The starting design is a 65-residue minibinder that lays its first helix against a NUDIX hydrolase from Streptomyces carpaticus and pairs its first strand with a strand of the enzyme.

Target: MRIEGLALFQREEDVLLLDRGSQAGAERRFDLPGAVALPGELAPAASRRGVREALGLEITPGGLLGVHATSTGETTHHTFIFDGGSLQRTFDLVLGDGVLGCLWVHRDNLRVLVPAQVEWRINVAADAGAPDAGPTRYLTS

Starting design: MSEKLLEFAIFAAKDIDENSEDNSSFKIEYIVNGKEYEIEFKKEKDGVYFIIKDDDKTIFFIRER

This is the structural model for those sequences.
């Protein structure tokens, strides 16, 4: 059993992804900030620690927005996505080891950067959060 | 200019070429070295190109083929 705690930061329709990997040979990947839970660590604590290690940011994880259960070979994974709250300033972030950068990506464009399962769980989590108070979403092209 | 920024744009352009329809346009805001850069990508039938902007000023342009 593997447990992962992630945090969703939103800016209007944009979500924050980490750009992780090695330029030298490891496969580059994009996903929400967070971490695989350590032994005895609960998912909210893993998300808080993952954000701190990757971005130098201390958060209090908000409500749980979604859970994604998958099986790969002999391992079952549970991915928990918490509301990260507001990200006030991006230029104060301190990127951790293995973090090449971070990026704001519009929800509609996730499919070009992340696998379908990752896009799906991010959009489920984004929809589960409270909508904007205003009624004005553009419904036209 | 950060080498990480250019390397991201080149890598992302390959993903866009593989995963998007012709005549698609994308905007990504990439954060590195305490700064946020706007990158605009355009998928065309014979390749992807991108423009990197800093404070509305184009600082790099390349066409990937």
């Amino acid at each position: 059993m593997r447990i992962e705690g992630l945090a969703l930061f939103q800016r209007e329709e944009d979500v924050l992804l980490l750009d992780r990997g090695s330029q030298a040979g490891a496969e580059r990947r994009f996903d929400l900030p967070g971490a695989v839970a350590l032994p005895g660590e609960l998912a909210p604590a893993a998300s808080r620690r993952g954000v701190r290690e990757a971005l130098g940011l201390e958060i209090t994880p908000g409500g749980l927005l979604g859970v994604h259960a998958t099986s790969t070979g002999e391992t079952t994974h549970h991915t928990f996505i918490f509301d990260g709250g507001s990200l006030q300033r991006t230029f104060d972030l301190v990127l951790g080891d293995g973090v090449l950068g971070c990026l704001w990506v519009h929800r509609d464009n996730l499919r070009v950067l992340v696998p379908a399962q990752v896009e799906w769980r991010i959009n489920v989590a984004a929809d589960a959060g409270a909508p904007d108070a205003g009624p004005t979403r553009y419904l036209t092209s | 200019m950060s080498e990480k920024l250019l390397e991201f744009a080149i890598f992302a352009a390959k993903d866009i070429d593989e995963n998007s329809e012709d005549n698609s346009s994308f905007k990504i805001e990439y954060i590195v070295n305490g700064k946020e850069y706007e990158i605009e990508f355009k998928k065309e039938k014979d390749g992807v190109y991108f423009i990197i902007k800093d404070d509305d000023k184009t600082i790099f342009f390349i066409r990937e083929r």

All structures and outcomes described here are computed predictions, and none has been measured.

On the binder's first strand, E29 and I31 make backbone hydrogen bonds with target W104 and C102, I28 rests on target L103, and Y30 hydrogen bonds to target D19. Along the binder's helix, F8 and F11 meet target F30, while I16 and N19 meet target V112. Binder E29 and second-strand E36 both form salt bridges with target R11. Each new design is made from, and compared with, the best so far, called the parent. Mutations always refer to the binder.

With F11L/A12L, the modelled interface deteriorates sharply. In the helix, L12 gains a fuller contact with target L113, but L11 gives up the ring's packing against target R28 and F30 and only grazes R29. Either the lost ring or the added bulk at position 12 could be responsible. The starting design remains the parent.

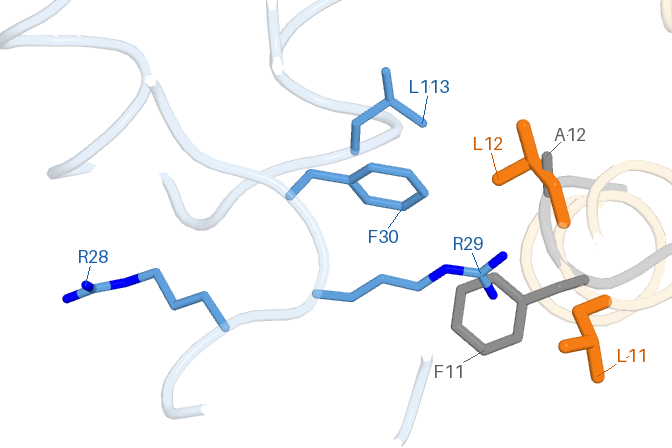
F11L/A12L near target R28, R29, F30 and L113, with old side chains gray, new ones orange and target residues blue. Dashes in these pictures mark polar contacts in a single prediction; only those that persist from model to model count as bonds in the text.

E29F ranks higher and becomes the parent. This strand position loses its salt bridge to target R11 but keeps its backbone hydrogen bond and packing with target W104. A phenyl ring plausibly suits the broad face of tryptophan, and the salt bridge appears dispensable.

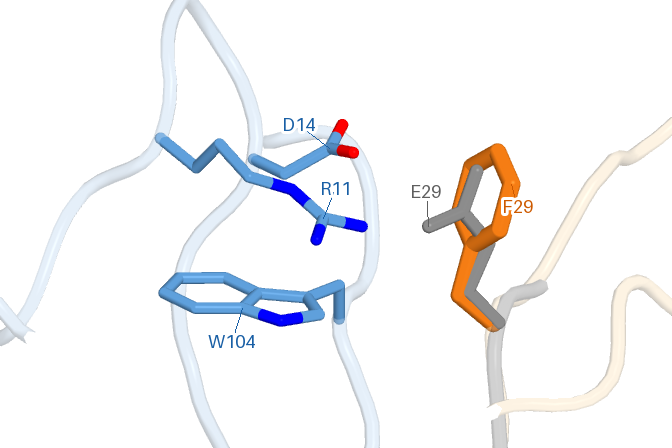
E29F beside target R11, D14 and W104.

I16L/E36Q is expected to hurt and is dropped. Helix residue L16 only brushes target V112, where isoleucine sat snugly. On the second strand, Q36 reduces the salt bridge with target R11 to a hydrogen bond and loses target T90. Both sites give something up, so neither can be singled out.

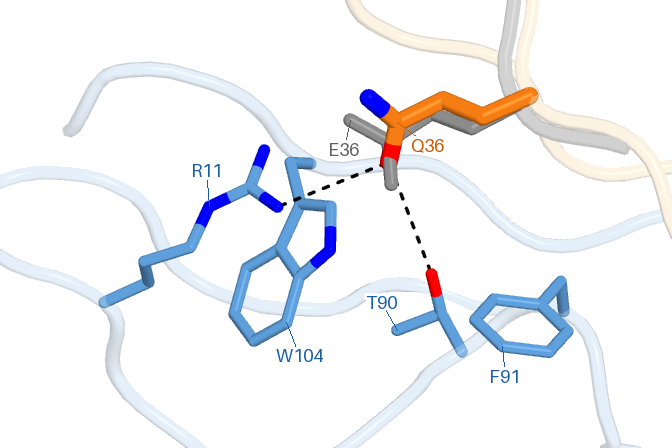
E36Q with target R11, T90, F91 and W104.

The modelled interface improves with F11Y/F26L, and both mutations are carried forward. Y11 keeps an aromatic ring against target F30, though it no longer leans on R29 in this model. On the first strand, L26 covers target N109 and V112 as phenylalanine did. Binder N19 regains its packing and hydrogen bond with target V112, which may reflect a better seated helix.

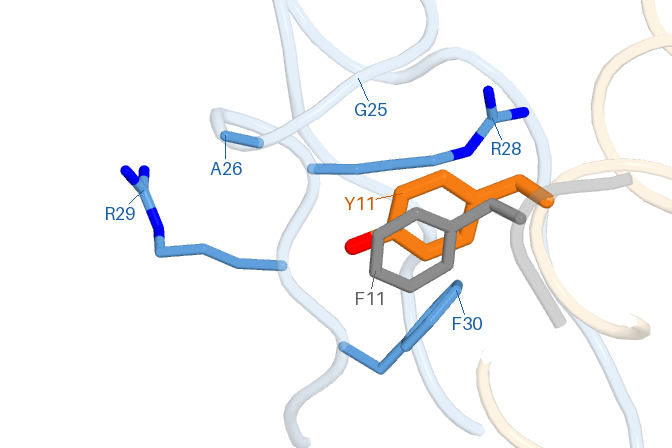
F11Y beside the target loop containing R28, R29 and F30.

E7D leaves the ranking about where it was. The shorter acid forms a salt bridge from the helix to target R28, where glutamate had no lasting partner. Ion pairs exposed to water often contribute little, which may apply here. The parent keeps E7.

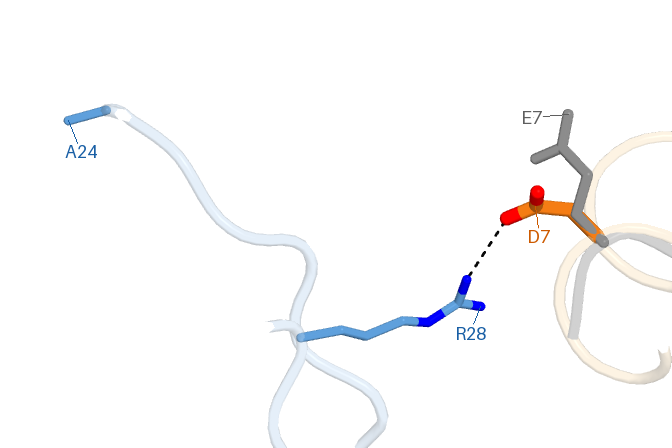
E7D near target A24 and R28.

S2H/D15Q is expected to help, and this design becomes the parent. Loop position 2 has no stable contact before or after. In the helix, D15 only skimmed target F30, V112 and L113, whereas Q15 settles against V112, perhaps because a longer, uncharged side chain suits that nonpolar patch. Binder I28 also gains target V105, while I16 and N19 loosen from target V112. Neither mutation is tested alone.

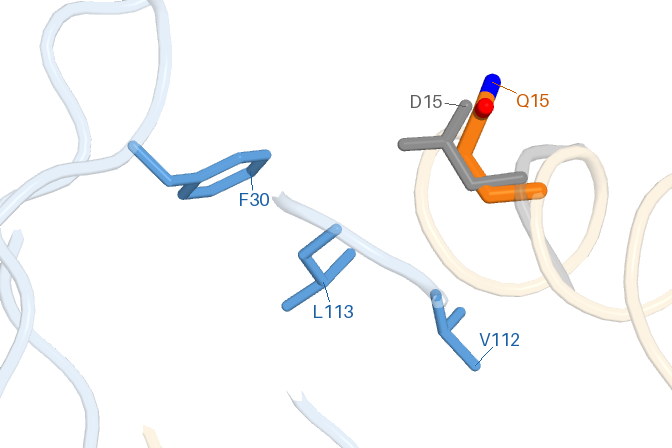
D15Q with target F30, V112 and L113.

F29T/Y30L ranks far lower. T29 preserves the strand pairing and packing with target W104, but L30 cannot hydrogen bond to target D19 and scarcely reaches C102 and L103. In the helix, the parent's K4 contact with target L100 and E7 salt bridge with target R29 also disappear. Losing the tyrosine seems the likelier cause, and both mutations are discarded.

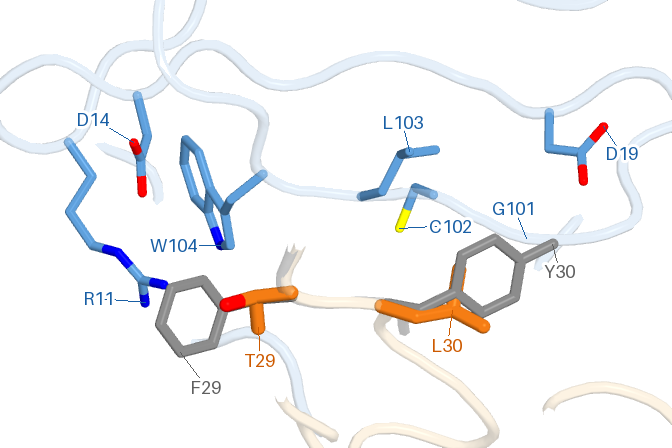
F29T/Y30L beside target D19 and the strand from G101 to W104.

K4N/F29D makes no appreciable difference, so the parent stands. Helix residue N4 stays against target L100 and adds a hydrogen bond to its backbone. D29 keeps the contacts with target W104 and restores the salt bridge to R11, but lies near the like-charged target D14, and binder I28 loses target V105. Gains and costs may cancel. In this combination, position 29 manages without a ring.

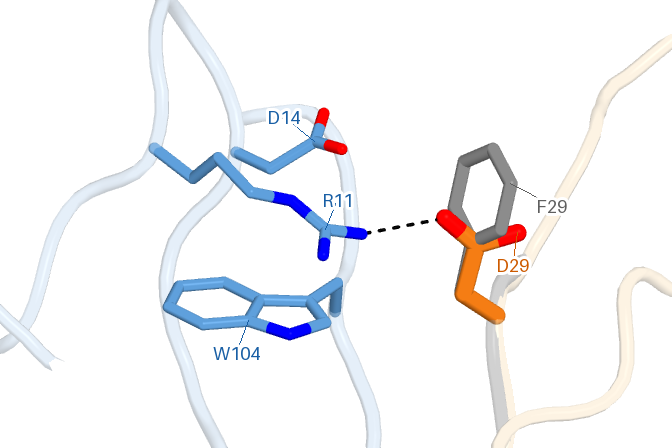
F29D with target R11, D14 and W104.

L26A/Y30N is expected to hurt badly and is set aside. The binder can no longer be placed reliably, so there are no new contacts to read. Both mutations shrink first-strand side chains, presumably removing support that L26 found at target N109 and Y30 found at target D19, G101 and L103.

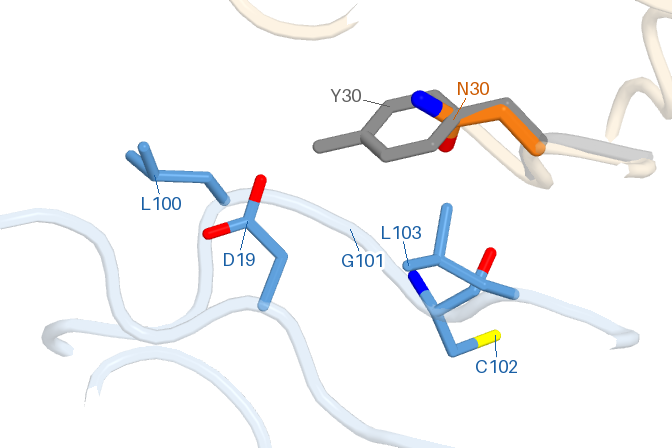
Y30N shown with target D19 and L100 through L103.

D22V/E36R ranks below the parent and is not kept. Loop position 22 makes no persistent contact in either form. R36 loses the salt bridge to target R11 and the hydrogen bond to target T90, and puts a positive charge beside R11. Repulsion is a reasonable explanation.

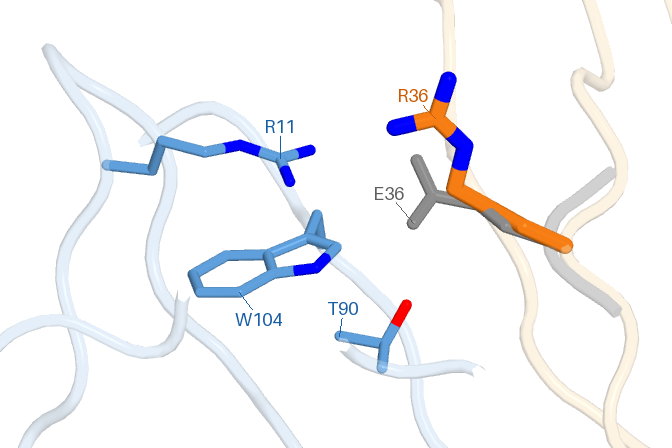
E36R near target R11, T90 and W104.

Under E7M/F8Y, the modelled interface deteriorates greatly, and the parent is retained. In the helix, M7 removes an acid from near target D19 but forfeits the salt bridge to target R29. Y8 still lies against target F30 and L103, while binder I28 loses target V105. The added hydroxyl may be unwelcome on this hydrophobic surface, although the lost ion pair could also matter.

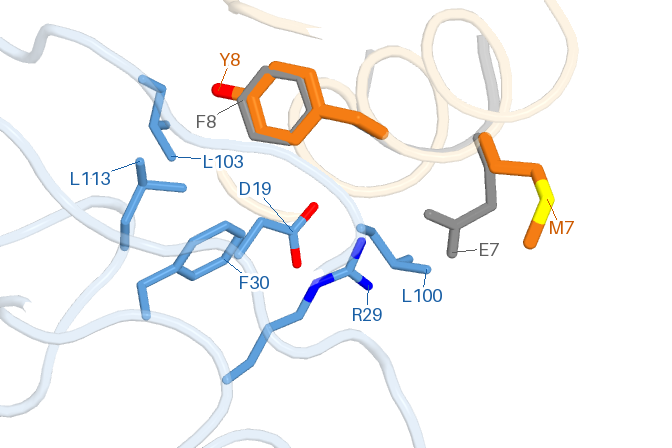
E7M/F8Y with target D19, R29, F30 and L103.

F8W/S20M ranks much lower and is rejected. W8 touches target F30 and L103 as before, and loop residue M20 makes fuller contact with target V112 than serine did. Binder I28 again loses target V105. These contacts hardly explain so large a drop, though the bigger indole may fit poorly in the space phenylalanine filled.

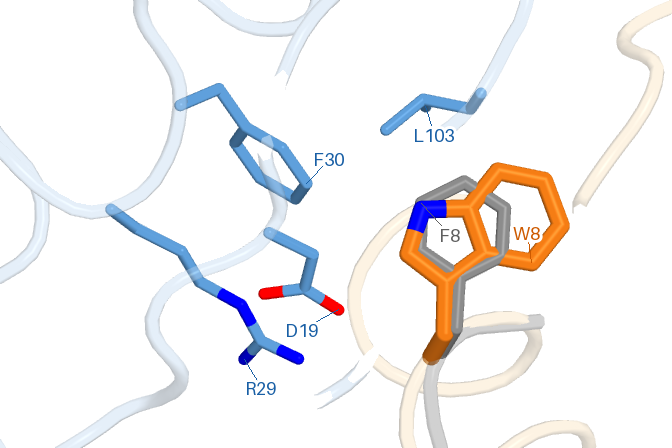
F8W beside target D19, R29, F30 and L103.

With Q15R/E36Q, the ranking is essentially unchanged, and neither is adopted. R15 stays against target V112 and adds a hydrogen bond to its backbone. Q36 loses the salt bridge but hydrogen bonds to both target R11 and T90. Glutamine therefore seems tolerable here, unless R15 is masking its cost.

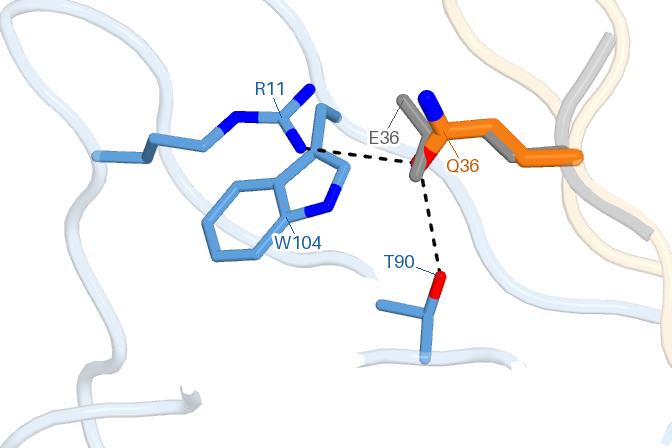
E36Q beside target R11, T90 and W104.

The helix pair F8Y/A12K is expected to hurt severely and is dropped. K12 reaches target L113 and the backbone of V112, but Y8 keeps only target F30, losing L103. Binder K4 and E7 also lose target L100 and R29. A long side chain in place of alanine may shift the helix, though tyrosine at position 8 is already suspect.

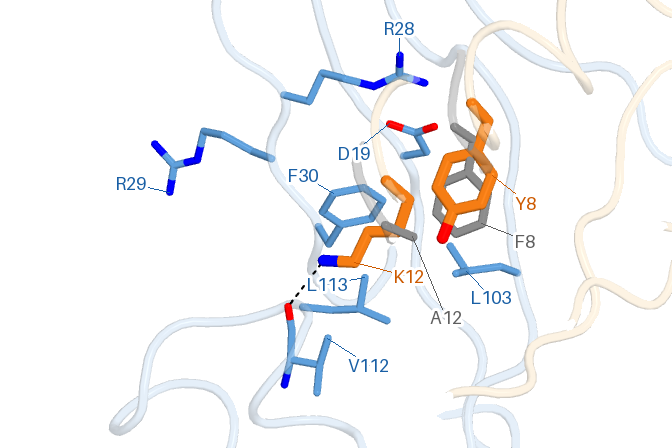
F8Y/A12K with target F30, L103, V112 and L113.

The modelled interface deteriorates with Y11I/F29V, leaving the parent in place. I11 touches target R29 but loses F30, while V29 retains the contacts with target W104. New hydrogen bonds from binder Q15 to the target backbone do not make up the difference. As with leucine earlier, an aliphatic residue at position 11 misses target F30, suggesting that a ring is preferred.

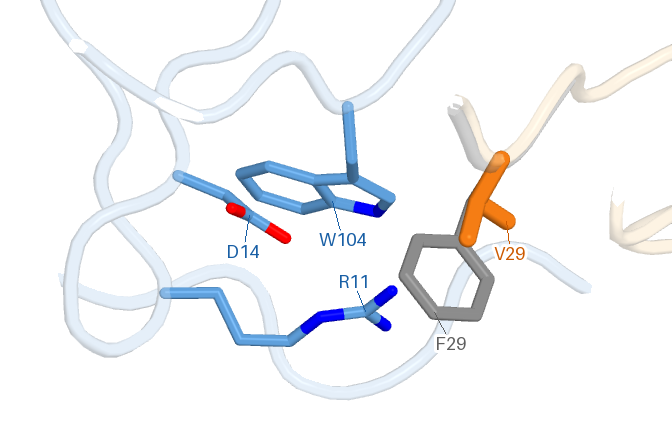
F29V near target R11, D14 and W104.

N19K/N33G ranks level with the parent and is not carried forward. Where helix residue N19 only grazed target V112, K19 packs and hydrogen bonds there, and its backbone bonds to target R111. Loop position 33 remains without a steady partner. The contacts do not explain why these additions bring no benefit.

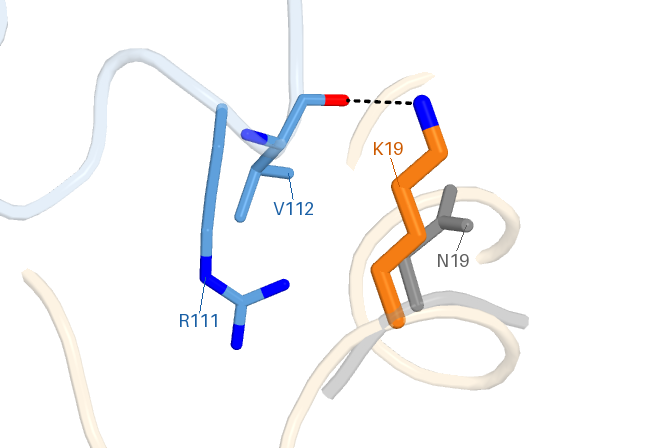
N19K beside target R111 and V112.

A12R/F29P ranks far below the parent and is discarded. R12 extends from the helix to target V112. P29 retains packing and a backbone hydrogen bond with target W104, but binder L26 and I28 lose target N109 and V105. Proline lacks an amide hydrogen and constrains the backbone, so it may distort the strand. Bulk at position 12 may contribute too.

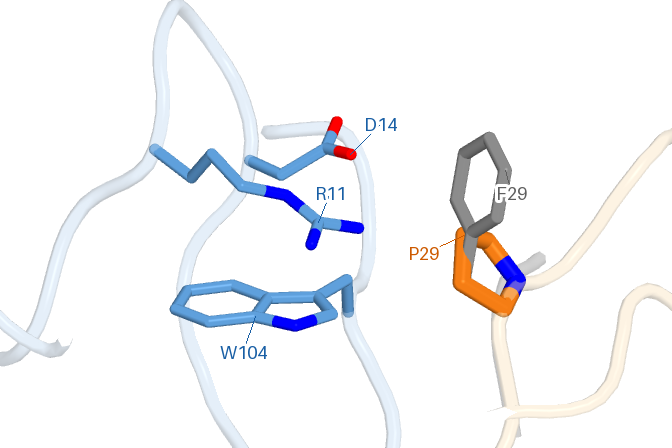
F29P with target R11, D14 and W104.

F8E/I31Y is expected to hurt greatly, so the parent stays. No dependable binding arrangement emerges. E8 would bring a charge to hydrophobic target F30 and L103, and Y31 would need more room where the strand's isoleucine met target T90 and C102. Either could be disruptive.

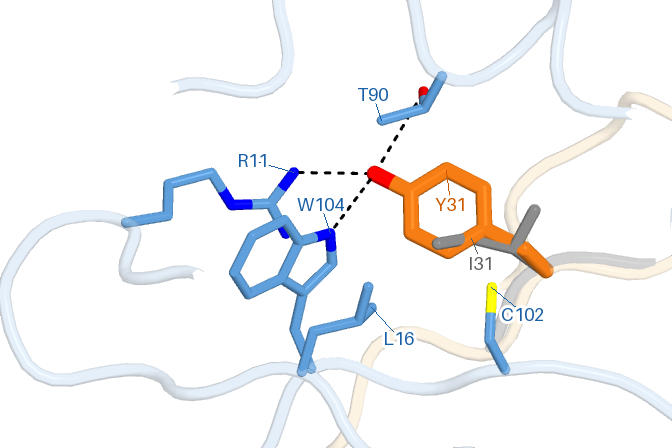
I31Y shown with target R11, L16, T90, C102 and W104.

With Y30E, the modelled interface deteriorates steeply, and the mutation is rejected. Glutamate still touches target L103 but loses G101 and the hydrogen bond to D19, while binder K4 and E7 lose target L100 and R29. This single mutation isolates the importance of Y30. Its ring probably fills the space while carrying a hydroxyl to target D19, an acid that glutamate would tend to repel.

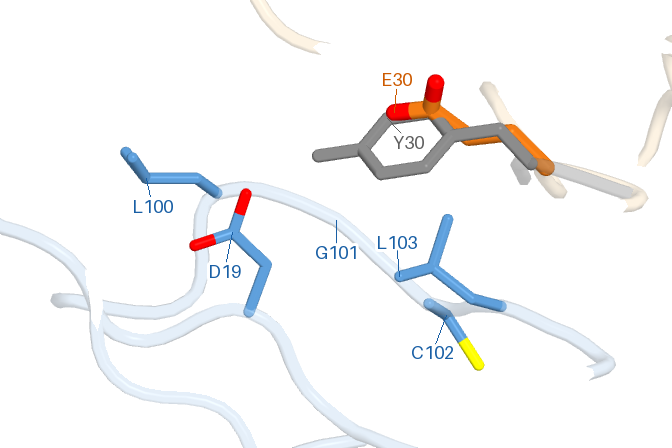
Y30E beside target D19 and L100 through L103.

The best design overall carries S2H/F11Y/D15Q/F26L/E29F. It ranks far higher than the start, and its interface is predicted with confidence.

Final design: MHEKLLEFAIYAAKQIDENSEDNSSLKIFYIVNGKEYEIEFKKEKDGVYFIIKDDDKTIFFIRER

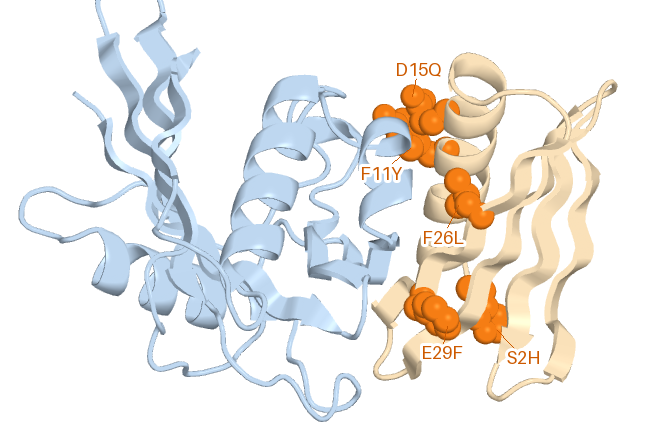
The final complex, with the target pale blue, the binder pale orange and side chains that differ from the start as orange spheres.

Against this target, the predictions favor a binder strand that pairs with target C102 and W104 through positions 31 and 29. The clearest side-chain preference is tyrosine at 30, reaching target D19. Around it, hydrophobic L26, I28 and I31 supply packing, and phenylalanine at 29 outranks glutamate against target W104. On the helix, they favor phenylalanine at 8 against target F30 and L103, an aromatic ring at 11, a small residue at 12 and a side chain such as glutamine at 15 that reaches target V112. Position 36 suits glutamate, or possibly glutamine, facing target R11 and T90. Most of these preferences are inferred from paired mutations and are correspondingly less certain.

The predictions argue against replacing binder Y30 or F8, enlarging A12, placing an aliphatic residue at 11, putting proline in the pairing strand, or setting a positive charge beside target R11. Extra polar contacts from helix positions 4, 7, 15 and 19 bring no clear predicted gain in the designs tried.